Engineer: Which surface of the target does this nanobody cover?

Analyst: It covers a patch of strands and neighbouring loops on a PhnB-like domain-containing protein from Cellulosimicrobium, where aromatic and other nonpolar side chains lie beside a few polar ones.

Engineer: The target sequence is: MTVQLSPYLTFGGNAREAIEFYGAVFGAEPDVDTYASVGPVDDPSQADQVMHSQVDVPGVGAVMASDVPPGMPVSVNPSIALSGGPDESERLHEWFAALSDGGTNAMPIETAPWGDEFGMVTDRFGVVWMVNVAGSAPAS

The starting nanobody, numbered sequentially rather than by an antibody scheme, is: EVQLVESGGGLVQAGGSLGLSCSASGLDFSMRAMGWYRQAPGKQREFVARITFIFSIVYADTVKGRFTISRDNAKNTVYLQMNSLKPEDTAVYYCSSIDLAGEEYWGQGTLVTVSS

The predicted pose of the binder on its target:
């Protein structure tokens, strides 16, 4: 088994909506565990909130999400980078477009001066995504 | 003032290894590509390798599998590890930088000679 590194995103009540959005973007069904599914909850309003959820993207990795308990601070989520070679260009462009739906502050995915294609967007849940397609080596 | 200073060049026998360094001052590595080019006598400058701010790495086909580019952000330094060297790798090696605005910076170069 290999070591895996997965972004773990935190939200203040909308993690289900977020993980369902990422499932739609990446074409994978999310798994969701609520606080009620793992034990008794003192606050009924928390019972259906997300204790843990994830989307496994085949050949790529996982995105994870949860709702923090009431009274706990919500952390600023990290920026996430998706990178691939030229043979992944179509898929990376499709994911960028889907992540951009409802998003803000987009830098469109375009060829940078050094030859890679690069784009950046804040999605509708406030998560920043960077998408890069490595350029081919120049002809010598 | 931006400066790129290469070091580590020298004479090496074919099949040997050599590591180059490029120390940058007056810039950091954000939002740009750092790279290596080389120019053999009588030939045009050619691309060797680049590494971008998000660690996207590209190699020329002629060096893939033999050369490794890397960087150390804390030292503001880019490296080129050259293994399995061939006489055709003989050239002046230049460190380069290009940002999103297209601003380019170049070092003065370091000579690598690979003897047969």
């Amino acid at each position: 088994m290999t070591v895996q590194l997965s972004p773990y995103l935190t939200f203040g009540g909308n993690a289900r909506e977020a993980i369902e959005f990422y499932g739609a973007v990446f074409g994978a069904e999310p798994d969701v565990d609520t606080y009620a599914s793992v034990g008794p909850v003192d606050d009924p309003s928390q019972a259906d909130q997300v204790m843990h959820s994830q989307v496994d993207v085949p050949g790529v990795g996982a995105v994870m999400a949860s709702d923090v308990p009431p009274g706990m601070p919500v952390s600023v989520n990290p920026s996430i980078a998706l990178s691939g070679g030229p043979d992944e260009s179509e898929r990376l462009h499709e994911w960028f477009a889907a992540l951009s739906d409802g998003g803000t502050n987009a830098m469109p995915i375009e060829t940078a001066p050094w030859g890679d294609e690069f784009g950046m967007v804040t999605d509708r849940f406030g998560v920043v995504w960077m998408v890069n397609v490595a350029g081919s080596a120049p002809a010598s | 003032e931006v400066q790129l200073v290469e070091s580590g060049g020298g004479l090496v026998q074919a099949g040997g290894s050599l590591g180059l360094s490029c120390s940058a001052s007056g810039l950091d590595f954000s939002m740009r590509a750092m790279g290596w080019y080389r120019q053999a006598p009588g030939k045009q400058r050619e691309f060797v390798a680049r590494i971008t701010f998000i660690f996207s790495i590209v190699y020329a086909d002629t060096v893939k599998g033999r050369f490794t580019i890397s960087r150390d952000n804390a030292k503001n330094t880019v490296y080129l590890q050259m293994n399995s060297l061939k006489p055709e790798d003989t050239a002046v090696y230049y460190c380069s930088s290009i940002d999103l605005a297209g601003e380019e910076y170049w070092g003065q170069g370091t000579l690598v000679t690979v003897s047969s």

How do they meet?

Analyst: Binder residues A33 in CDR1, R50, T52 and F53 in CDR2, and I98 and L100 in CDR3 surround target W114. Binder F53 and I54 touch target F118, while R50 and S56 make polar contacts with target D116. All structures and outcomes here are computed predictions, with no experiment to confirm them.

Engineer: What does S to T at position 56 do?

Analyst: It is predicted to be damaging, so the starting design remains the current lead. Serine hydrogen-bonds to target D116 and N132. Threonine keeps the N132 bond and touches target A134, but loses D116. Its extra methyl may turn the hydroxyl into a less useful position.

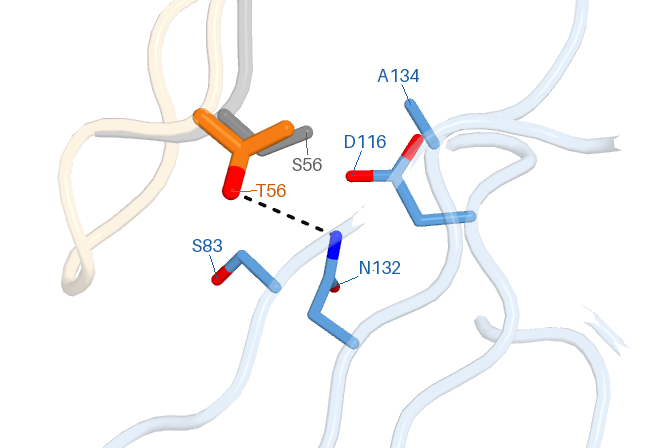
S to T at position 56, with the old side chain gray, the new one orange, and target D116, N132 and A134 blue. Throughout, dashed lines are the polar contacts of just the one model drawn; the description keeps to bonds found in a majority of the models.

Engineer: How about R to L at position 32, A to L at 33 and L to Y at 100?

Analyst: That design is predicted to be damaging. Binder A33 and L100 rest against target W114, which R32 only grazes. The variant has no reliable placement, so crowding around the tryptophan is only a guess.

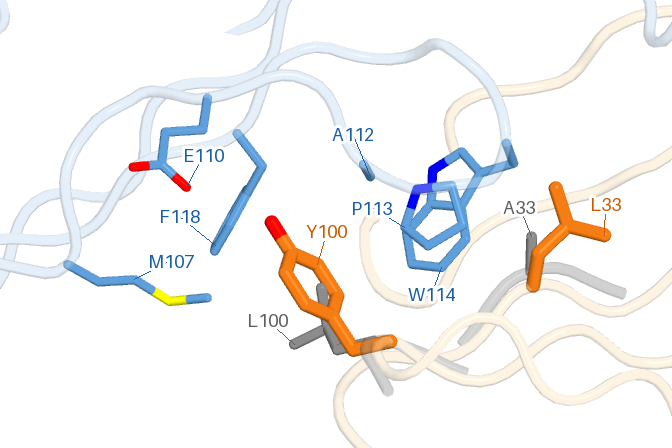
L to Y at position 100 and A to L at 33, with target M107, W114 and F118.

Engineer: And Y to L at position 59 with G to Y at 102?

Analyst: The pair is predicted to be tolerated, with no real change, and is not carried forward. Position 59 in CDR2 skims target A137 either way. In CDR3, tyrosine lies against target P113, which glycine hardly reaches, and binder L100 picks up target M107. These added contacts bring no evident benefit.

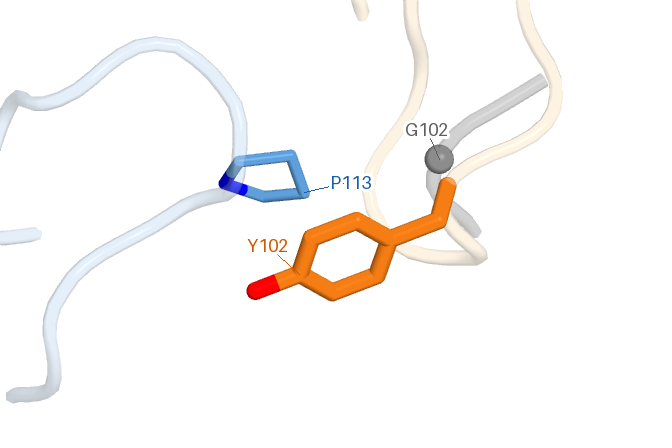
G to Y at position 102, with target P113.

Engineer: What about T to N at position 52 and G to A at 102?

Analyst: Together they are predicted to be advantageous, and this design becomes the current lead. Asparagine keeps threonine's contact with target W114 and adds hydrogen bonds to D116 and N132, although binder S56 gives up its D116 bond. Binder A102 meets target P113, and L100 reaches target M107. An amide can both donate and accept hydrogen bonds, which plausibly suits this polar spot, but neither mutation is tested alone.

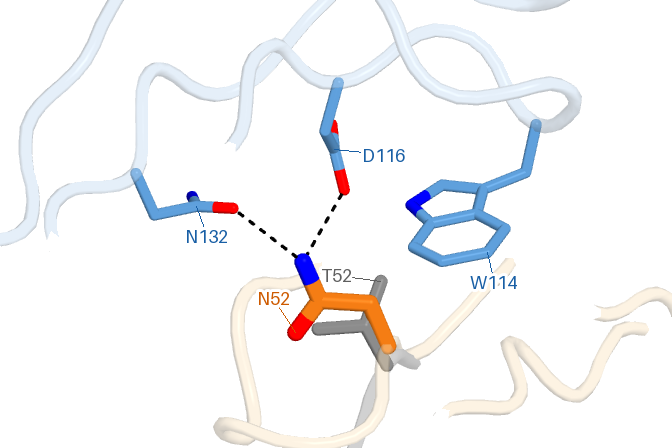
T to N at position 52, with target W114, D116 and N132.

Engineer: What happens with A to Y at position 33?

Analyst: It is predicted to be severely damaging. Alanine touches only target W114, whereas tyrosine also reaches D116. Binder R50 loses its hydrogen bond to the W114 backbone, and N52 loses both W114 and D116. The large ring seems to disrupt that network, and new nonpolar contacts from binder M31 and L100 do not compensate.

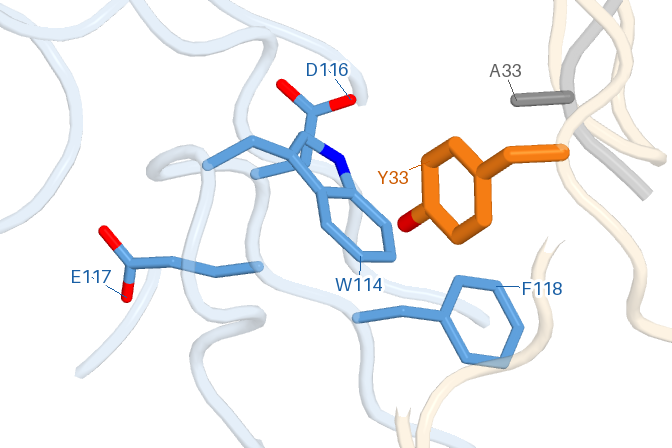
A to Y at position 33, with target W114, D116 and F118.

Engineer: And L to F at position 100?

Analyst: This mutation is predicted to be advantageous and joins the current lead. Leucine touches target M107 and W114; phenylalanine keeps both and adds A112 and F118. The broader ring probably fills this hydrophobic patch more completely.

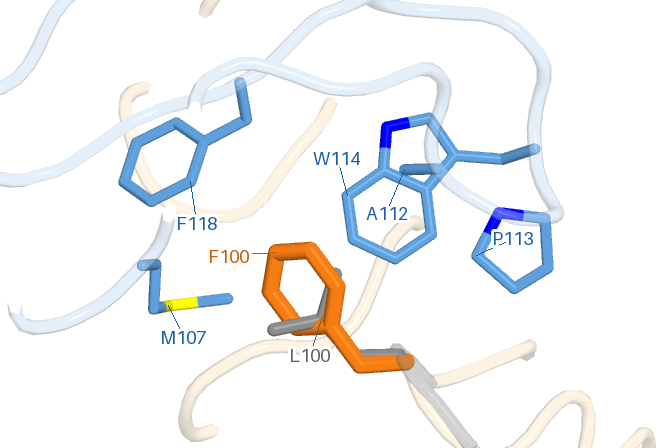
L to F at position 100, with target M107, A112, W114 and F118.

Engineer: Take I to L at position 54, D to Y at 99 and F to V at 100.

Analyst: The predicted effect is damaging. Binder L54 adds target A81 to isoleucine's F118 and N132 contacts, and position 99 stays marginal. Valine loses the target A112 contact that phenylalanine makes. The smaller side chain could explain the decline, though the three mutations cannot be separated.

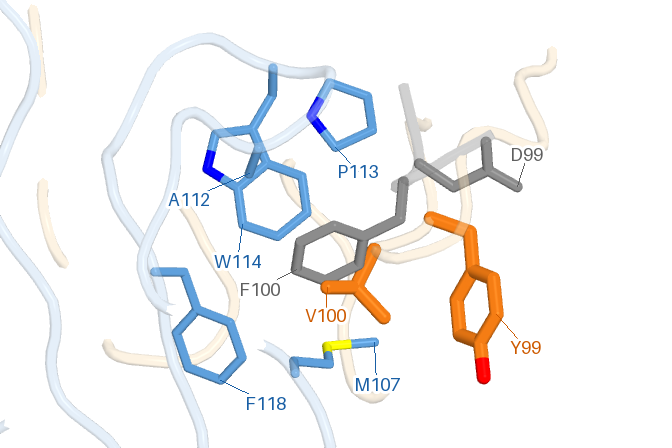
F to V at position 100 and D to Y at 99, with target A112, P113 and W114.

Engineer: How does F to L at position 53 fare?

Analyst: It is predicted to be tolerated, leaving things about level, so the current lead keeps phenylalanine. Both side chains sit against target W114 and F118, suggesting that nonpolar bulk is enough here without an aromatic ring.

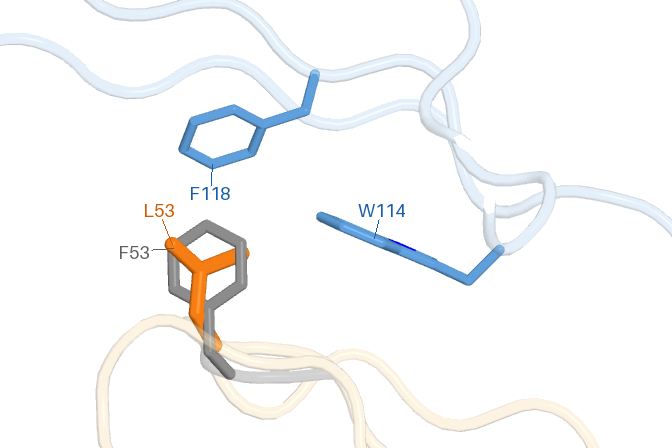
F to L at position 53, with target W114 and F118.

Engineer: What of F to R at position 53 with F to T at 100?

Analyst: The prediction is strongly damaging, and the variant has no dependable binding arrangement. Both phenylalanines cover target W114 and F118. A charged side chain and a small polar one are probably poor partners for those rings, though the share of each is unknown.

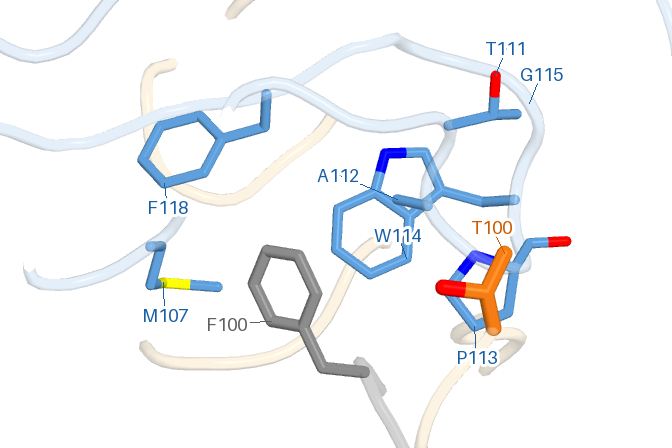
F to T at position 100, laid onto the current lead's pose, with target M107, W114 and F118.

Engineer: And R to I at position 50?

Analyst: Isoleucine is predicted to be damaging. Arginine lies against target W114, hydrogen-bonds to its backbone and forms a salt bridge with D116. Isoleucine retains only the nonpolar contact, so the lost polar interactions are the likely cost, even with binder V58 now touching target G135.

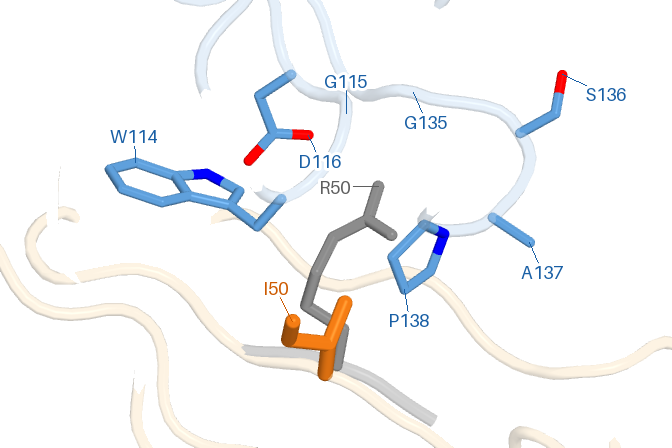
R to I at position 50, with target W114, D116 and G135.

Engineer: Consider R to Y at position 50, S to R at 56 and D to P at 99.

Analyst: That combination is predicted to be highly damaging. It removes the arginine that pairs with target D116 and the serine that bonds to target N132, while proline may constrain CDR3 at a position with little contact. The new contacts are too uncertain to single out a cause.

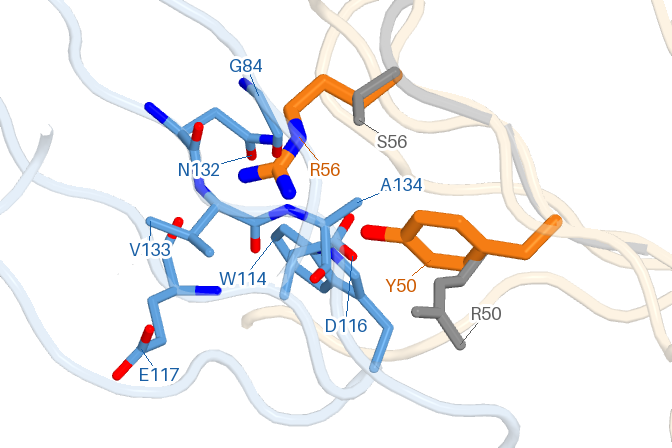
R to Y at position 50 and S to R at 56, laid onto the current lead's pose, with target W114, D116 and N132.

Engineer: What about D to I at position 28, M to E at 31 and I to L at 54?

Analyst: The design is predicted to be advantageous, and all three mutations enter the current lead. In CDR1, position 28 has no lasting target contact before or after, and position 31 loses its faint touch on target M107 and W114. Leucine meets target F118 and N132 as isoleucine does, and binder R50 gains target G115. These small differences do not really explain the gain.

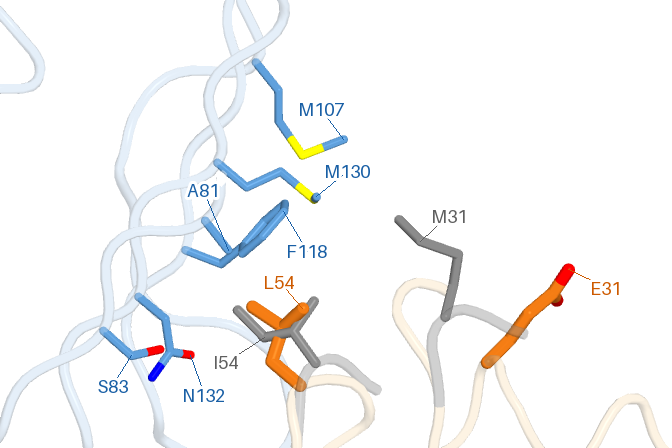
I to L at position 54 and M to E at 31, with target M107, F118 and N132.

Engineer: What does R to K at position 50 do?

Analyst: It is predicted to be damaging. Lysine preserves the bond to the target W114 backbone and the D116 salt bridge, but trades packing against W114 and G115 for P138. Binder F100 also loses target A112. Charge alone appears insufficient; arginine's flat guanidinium group may matter for lying against the tryptophan.

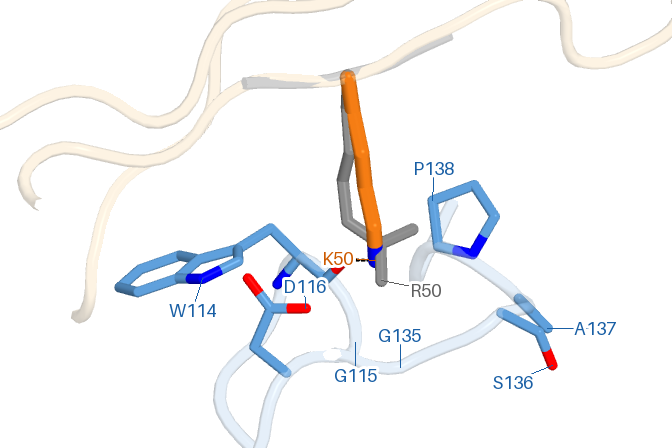
R to K at position 50, with target W114, G115, D116 and P138.

Engineer: And R to Q at position 50, F to Y at 53 and Y to F at 59?

Analyst: They are predicted to be severely damaging, with no trustworthy pose to inspect. Glutamine cannot replace the salt bridge to target D116, and tyrosine adds a hydroxyl to the ring that meets target W114 and F118. Either could contribute, while position 59 has little contact to lose.

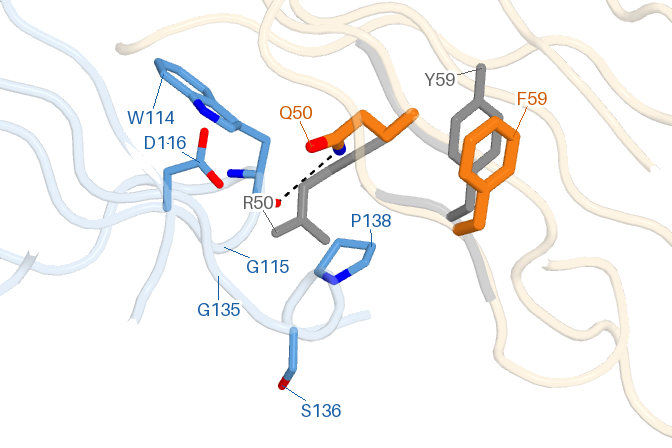
R to Q at position 50 and Y to F at 59, with target W114, D116 and P138.

Engineer: How about N to K at position 52?

Analyst: Lysine is predicted to be very damaging there. Asparagine sits against target W114 and links D116 with N132. The variant cannot be placed with confidence, but a longer side chain that only donates hydrogen bonds may not fit, despite the nearby negative charge.

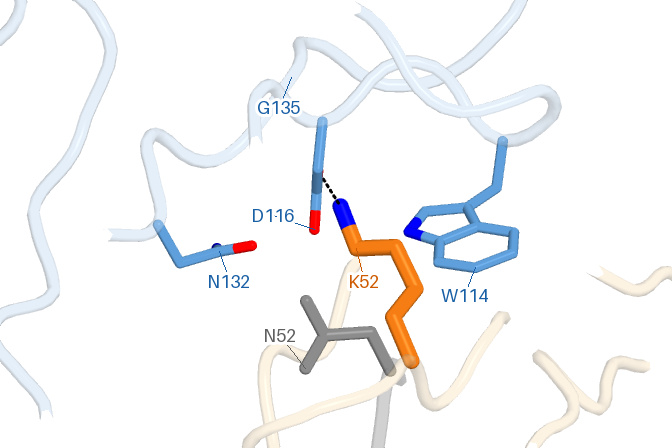
N to K at position 52, with target W114, D116 and N132.

Engineer: And L to R at position 54?

Analyst: The predicted result is strongly damaging. Leucine nestles against target F118 and N132, whereas the arginine design finds no convincing position. Burying a long, charged side chain beside that ring is probably costly.

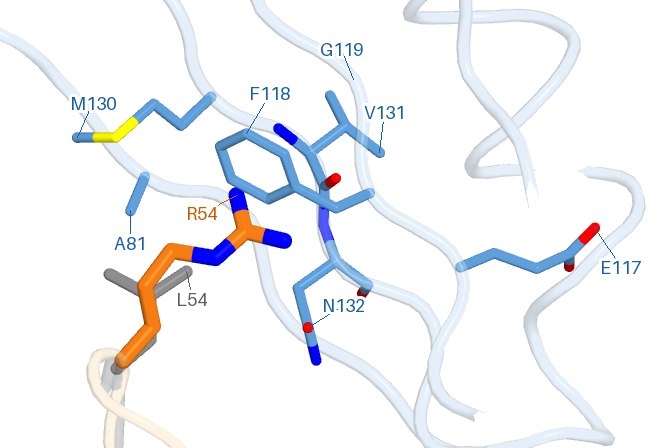
L to R at position 54, laid onto the current lead's pose, with target F118, M130 and N132.

Engineer: Which design comes out best overall?

Analyst: The current lead, which differs from the start by carrying I28, E31, N52, L54, F100 and A102. It is predicted to be far better than the starting design, with moderate confidence in its modelled interface.

Its sequence is: EVQLVESGGGLVQAGGSLGLSCSASGLIFSERAMGWYRQAPGKQREFVARINFLFSIVYADTVKGRFTISRDNAKNTVYLQMNSLKPEDTAVYYCSSIDFAAEEYWGQGTLVTVSS

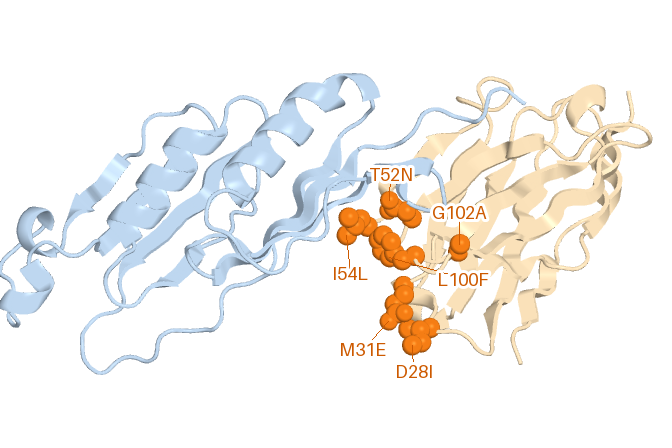
The whole final complex, with the target pale blue, the binder pale orange and the side chains that differ from the start as orange spheres.

Engineer: So what does this target want from a binder?

Analyst: The predictions favor nonpolar cover over target W114 and F118, next to well-placed polar partners for D116 and N132. On the binder, that means phenylalanine at 100, a hydrophobic residue such as phenylalanine or leucine at 53, and an aliphatic one at 54. Arginine at 50 combines packing, a backbone hydrogen bond and a salt bridge, which neither isoleucine nor lysine fully reproduces. Asparagine at 52, whose gain comes paired with alanine at 102, and serine at 56 complete the polar network.

They also favor keeping position 33 small and avoiding long, positively charged side chains at 52 and 54. Extra contacts elsewhere appear to be a poor trade for disturbing the bonds around target W114 and D116.